# Side-chain replacements in a minibinder against an EthD domain-containing protein

The target was an EthD domain-containing protein from Xylariales, possibly a single domain of it.

Target sequence: MSSKQVIVNILYPKEAASNFDMEYYIKTHMPLVQKIWGPLGLKSWTVGTVNPESGFHVQAFLVWDSLDAFEKAPADEIFGDIKNFTNATPVRWVGQLYGHSAISS

Starting binder sequence: SPTVMLRHDPETNIITLIIFYSADGPPLEVPLRGTGNRKRGRAGDVSLEAERQDDGTYELELEVDGRRHELTAATPPLAALEVLKVLQ

However plausible, the structures and binding effects reported here are predictions, not measurements.

## p.Leu6Glu

The binder replacement p.Leu6Glu was predicted to be highly unfavorable for binding, so the starting sequence remained the best design so far. Leu6, in the first strand, had formed backbone hydrogen bonds with target Arg92 and Val94 while resting against Trp93. The variant could not be placed reliably, perhaps because a carboxylate is costly to bury beside an aromatic ring.

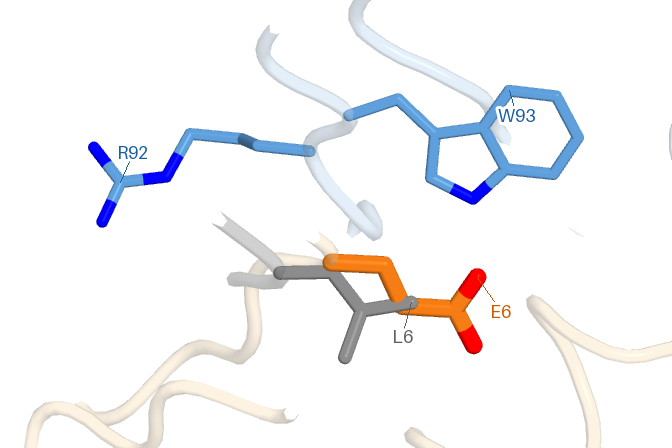
Close-up of p.Leu6Glu near target Arg92 and Trp93, with the old side chain gray, the new one orange and target residues blue. Throughout, dashed lines are the polar contacts of just the one model drawn; the text counts only contacts that most of the models share.

## p.Ser1His

Predicted binding by the p.Ser1His variant resembled that of the starting design, which was retained. The binder's terminal serine had only grazed target Thr89, and histidine found no steady partner, suggesting that this position contributed little.

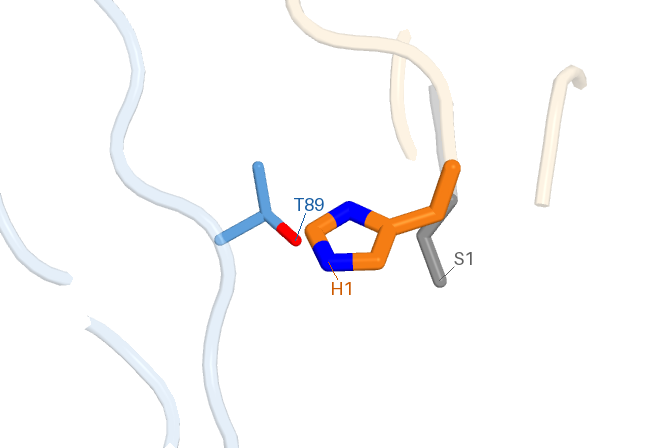
Close-up of p.Ser1His near target Thr89.

## p.Pro77Tyr + p.Leu78Met + p.Ala80Lys

In the model, p.Pro77Tyr + p.Leu78Met + p.Ala80Lys made the binder bind far worse, and the set was discarded. In the binder's helix, Pro77 had nestled against target Leu11, Phe56 and Trp93, Leu78 against Ser54 and Phe56, and Ala80 against Val91. No dependable arrangement emerged. Added bulk or charge may have disrupted this largely nonpolar fit, although no single replacement could be blamed.

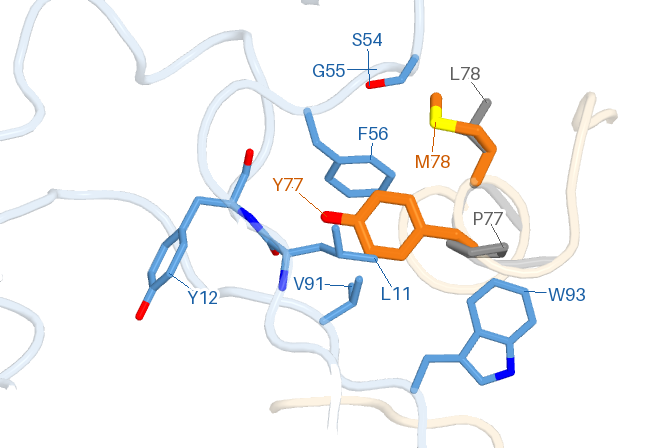
Close-up of p.Pro77Tyr and p.Leu78Met, laid onto the earlier design's pose, near target Leu11, Ser54, Phe56 and Trp93.

## p.Met5Leu + p.Ala23Gly + p.Leu81Tyr

The computed interaction of the p.Met5Leu + p.Ala23Gly + p.Leu81Tyr variant lost much strength against the starting design, which stayed in place. Binder Met5 had lain against target Phe70, Arg92 and Val94, and loop residue Ala23 against Asp76. Leu81, in the helix, had met target Pro13, Phe56 and Val91. The variant's position was uncertain; a crowding tyrosine was one possible cause among the three changes.

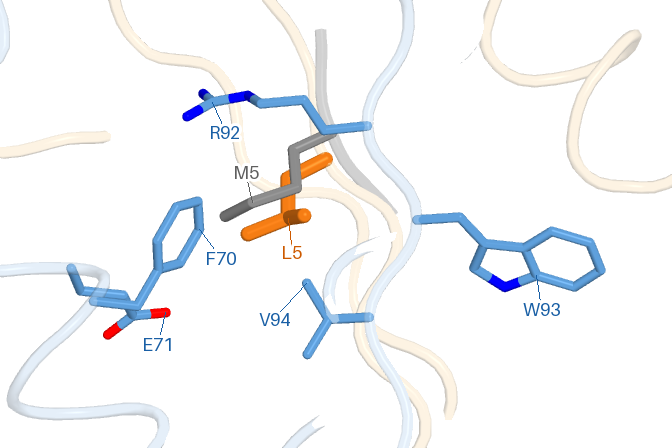
Close-up of p.Met5Leu near target Phe70, Arg92 and Val94.

## p.Leu6Met + p.Leu78Gly + p.Leu81Tyr

According to the model, p.Leu6Met + p.Leu78Gly + p.Leu81Tyr likely diminished binding, and it was not kept. All three binder leucines had made nonpolar contacts, with target Trp93, Phe56 and Val91 among their partners, and the variant had no well-defined placement. Glycine removes a side chain and tends to destabilize helices, but its effect was not separated from the others.

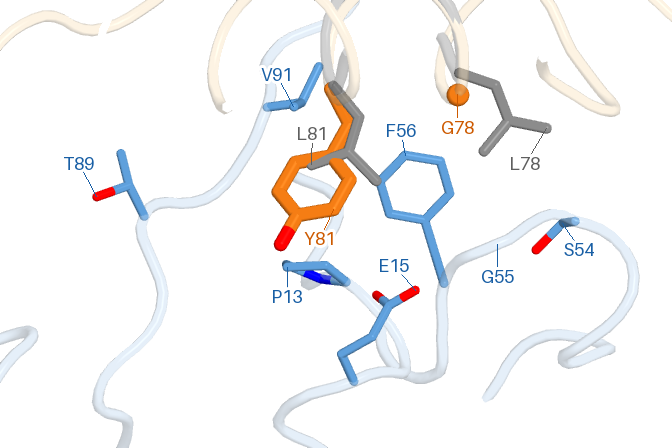
Close-up of p.Leu81Tyr and p.Leu78Gly near target Pro13, Ser54, Phe56 and Val91.

## p.Asp24Glu

The replacement p.Asp24Glu was predicted to be neutral for binding and was not adopted. Both acids at this binder loop position lay close to target Asp76, so the longer side chain presumably left the repulsion much as it was.

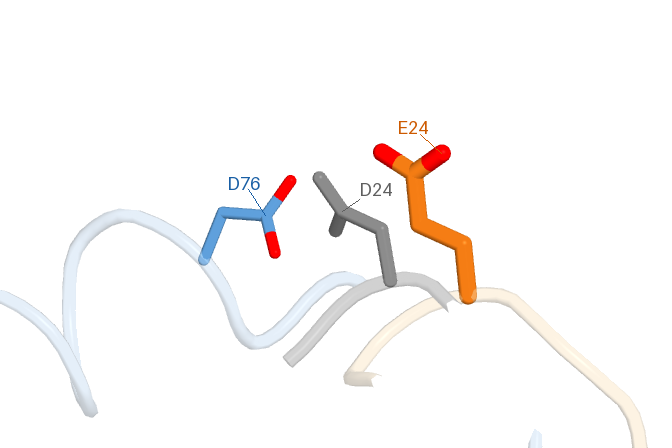
Close-up of p.Asp24Glu near target Asp76.

## p.Thr3Asp + p.Phe20His + p.Val83Ile

Modelled binding by the p.Thr3Asp + p.Phe20His + p.Val83Ile variant was close to that of the starting design, which was kept. Binder position 3 traded contact with target Thr89 for a salt bridge to Arg92. In the second strand, His20 only brushed that arginine, against which Phe20 had packed, while position 83 made no lasting contact in either form. The gain and the loss may have cancelled.

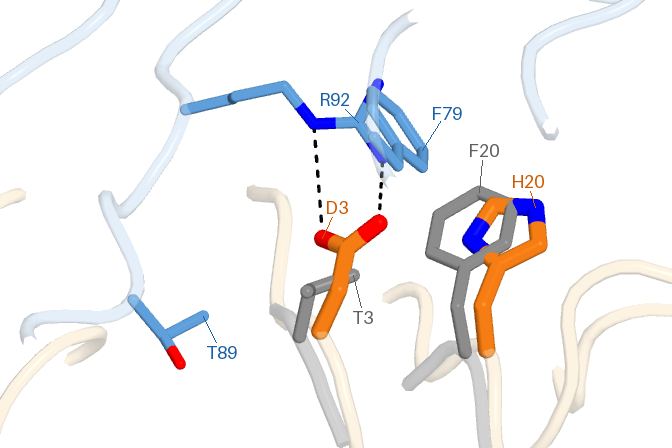
Close-up of p.Thr3Asp and p.Phe20His near target Thr89 and Arg92.

## p.Leu81Lys

With p.Leu81Lys, the binder was expected to bind far worse, and the replacement was rejected. Leucine had sat against target Pro13, Phe56 and Val91, whereas the lysine variant could not be docked convincingly. This isolated change suggested that the hydrophobic patch accommodated a charged side chain poorly.

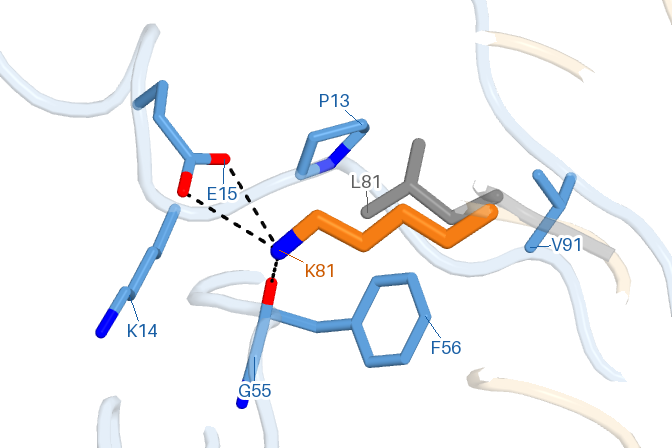
Close-up of p.Leu81Lys near target Pro13, Phe56 and Val91.

## p.Leu6Lys

The predicted interaction of the p.Leu6Lys variant was much weaker than that of the starting design, which was retained. As with glutamate, no trustworthy complex emerged. Since both charges were damaging, the likely problem was the loss of a hydrophobic side chain beside target Trp93, where the binder and target strands paired.

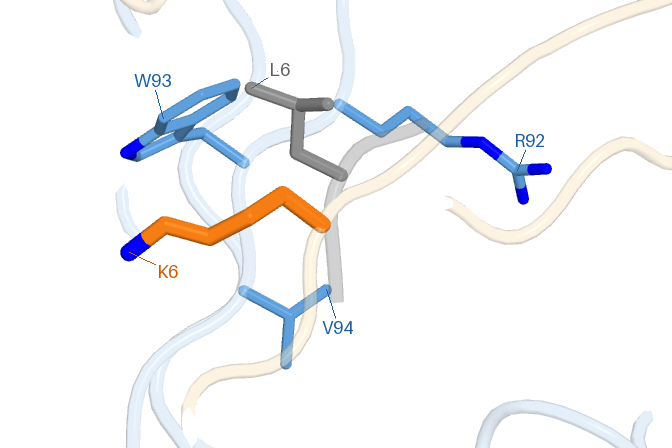
Close-up of p.Leu6Lys near target Arg92, Trp93 and Val94.

## p.Arg7Asn + p.Asp24Lys + p.Leu81Phe

The model indicated that p.Arg7Asn + p.Asp24Lys + p.Leu81Phe likely reduced binding, and the set was dropped. Binder Arg7 had touched target Leu67 and formed a salt bridge with Glu71. Lys24 might have complemented target Asp76, but the variant's placement was too uncertain to tell. As in the tyrosine variants, a ring at binder position 81 may have fitted poorly, though this was never tested alone.

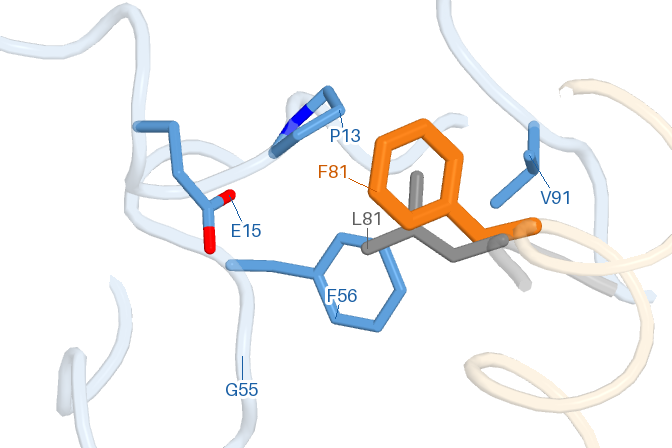
Close-up of p.Leu81Phe near target Pro13, Phe56 and Val91.

## p.Met5Glu + p.His8Gln + p.Ile15Ala

The combination p.Met5Glu + p.His8Gln + p.Ile15Ala was computed to be neutral for binding and was not carried forward. Binder Glu5 lost methionine's contact with target Phe70 but still lay against Arg92 and Val94, adding a possibly compensating salt bridge to Arg92. Gln8 preserved the backbone hydrogen bond to target Val94, which needs no particular side chain. Position 15 had no steady target contact before or after.

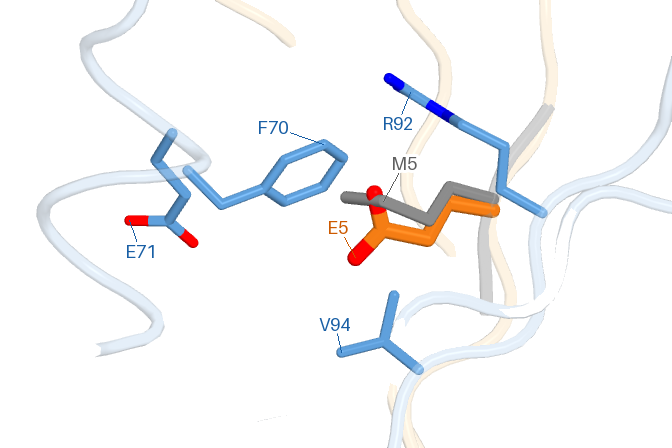
Close-up of p.Met5Glu near target Phe70, Arg92 and Val94.

## p.Arg7Val

Predicted binding by the p.Arg7Val variant surpassed that of the starting design, making it the best design so far. Valine gave up the salt bridge to target Glu71, kept the contact with Leu67 and added Met1 and Val94. Elsewhere, binder Ala23 reached target Ala75, and binder Leu84 reached Val91. A compact, strand-favoring hydrophobic residue apparently suited this site better than a long charged one.

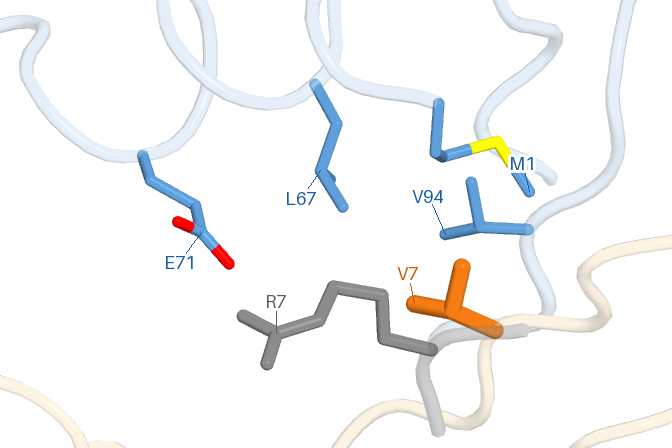
Close-up of p.Arg7Val near target Met1, Leu67, Glu71 and Val94.

## p.Val4Phe + p.Pro10Asn + p.Phe20Leu

Added to the Val7 design, p.Val4Phe + p.Pro10Asn + p.Phe20Leu made predicted binding far worse and was set aside. Binder Val4 had touched target Val91 and hydrogen-bonded to Arg92 through the backbone. Loop residue Pro10 had rested on target Gln96, while Phe20 only skimmed Glu71 and Arg92. The complex was left unresolved. A bulky Phe4 or a loosened loop could each have disturbed the strand pairing.

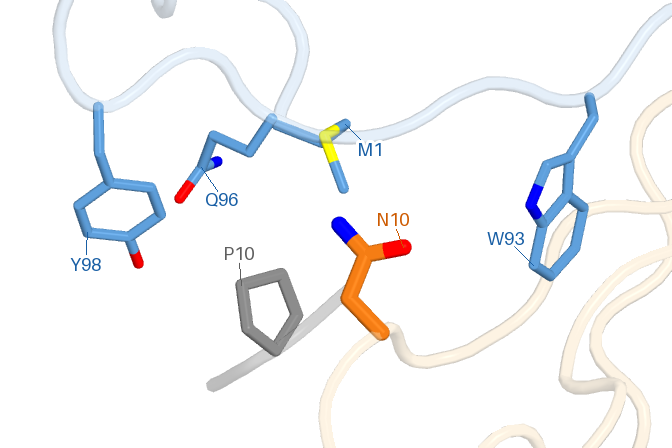
Close-up of p.Pro10Asn, laid onto the earlier design's pose, near target Trp93, Gln96 and Tyr98.

## p.Leu6Gln + p.Pro77Ala + p.Leu84Asp

The modelled interaction of the p.Leu6Gln + p.Pro77Ala + p.Leu84Asp variant lost considerable strength against the best design so far, which remained unchanged. Binder Leu6 had paired with the target strand, Pro77 had met target Leu11, Phe56 and Trp93, and Leu84 had covered Thr89 and Val91. No credible binding mode was found. Each change reduced nonpolar surface, so any of them could have contributed.

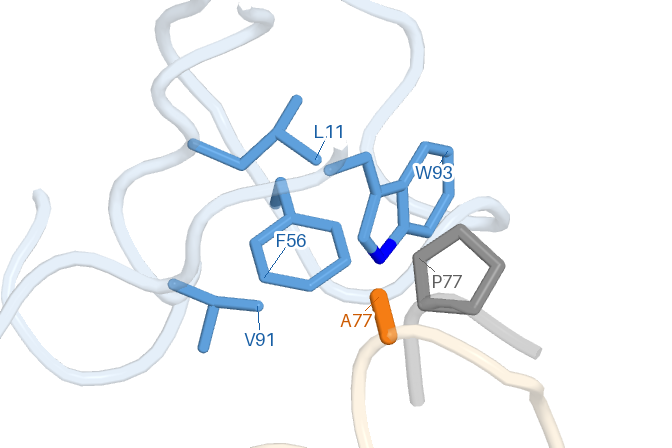
Close-up of p.Pro77Ala near target Leu11, Phe56 and Trp93.

## p.Ala23Glu + p.Leu78Lys + p.Leu84Val

By the model's account, p.Ala23Glu + p.Leu78Lys + p.Leu84Val likely weakened binding greatly, and the Val7 design was kept. The variant could not be positioned with confidence. On the earlier geometry, binder Glu23 would have brought an acid toward target Asp76, Lys78 a charge toward Phe56, and Val84 a shorter reach toward Thr89 and Val91. Their individual effects were unknown.

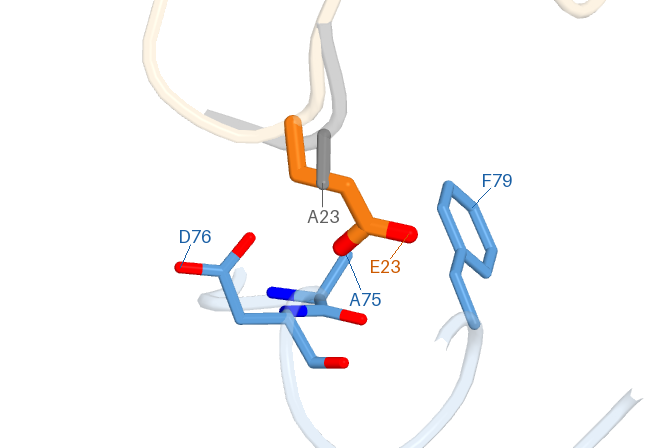
Close-up of p.Ala23Glu, laid onto the earlier design's pose, near target Ala75, Asp76 and Phe79.

## p.Met5Glu + p.Phe20His + p.Thr57Ser

The combination p.Met5Glu + p.Phe20His + p.Thr57Ser was predicted to be highly favorable for binding and became the best design so far. Binder Glu5 formed a salt bridge with target Arg92, although it lost methionine's packing on Phe70, Glu71 and Val94 and brought like charge near Glu71. Binder His20 hydrogen-bonded to that glutamate, which phenylalanine had barely reached. Position 57 made no steady target contact in either form. Elsewhere, binder Val4 lost its contact with target Val91, and binder Glu29 no longer lay near target Glu71.

Glu5 and His20 had each appeared in a neutral variant that still carried Arg7. The gain may therefore have depended on their pairing or on Val7, and a contribution from Ser57 could not be excluded.

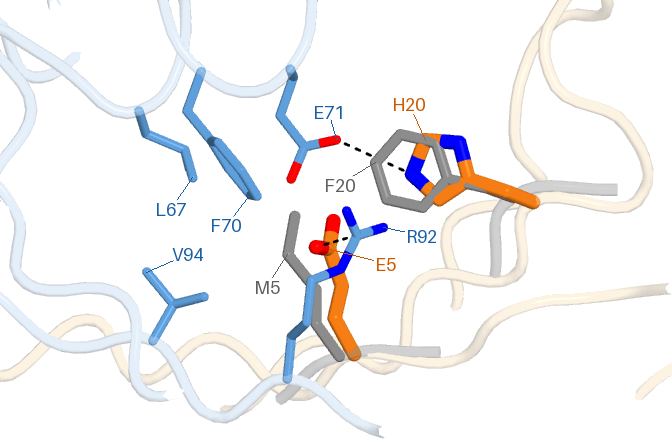
Close-up of p.Met5Glu and p.Phe20His near target Phe70, Glu71, Arg92 and Val94.

## The resulting design and the target's preferences

The best design overall carried p.Met5Glu + p.Arg7Val + p.Phe20His + p.Thr57Ser. It had a confidently modelled interface and was predicted to bind far better than the starting design.

Final binder sequence: SPTVELVHDPETNIITLIIHYSADGPPLEVPLRGTGNRKRGRAGDVSLEAERQDDGSYELELEVDGRRHELTAATPPLAALEVLKVLQ

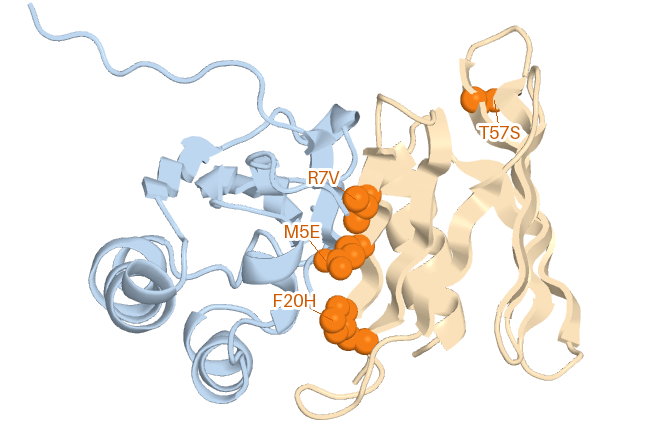
The whole final complex, with the target pale blue, the binder pale orange and side chains that differ from the start as orange spheres.

The predictions favored a binder strand paired with target Arg92 and Val94 through the backbone of positions 4, 6 and 8, with leucine at 6 and a compact hydrophobic residue at 7, facing target Leu67 and Val94. Beside it, they favored a nonpolar helix face, comprising Pro76, Pro77, Leu78, Ala80, Leu81 and Leu84, over target Leu11, Pro13, Phe56, Val91 and Trp93. Polar groups appeared best placed near target Arg92 and Glu71, where an acid at binder position 5 and histidine at 20 were favored as part of a combination. The tested changes at binder positions 1 and 24, taken alone, mattered little.

The clearest things to avoid were either charge at binder position 6 and lysine at 81. Aromatic rings at 81 and changes in size or polarity along the helix's contact face were also disfavored, although that evidence came only from combined replacements.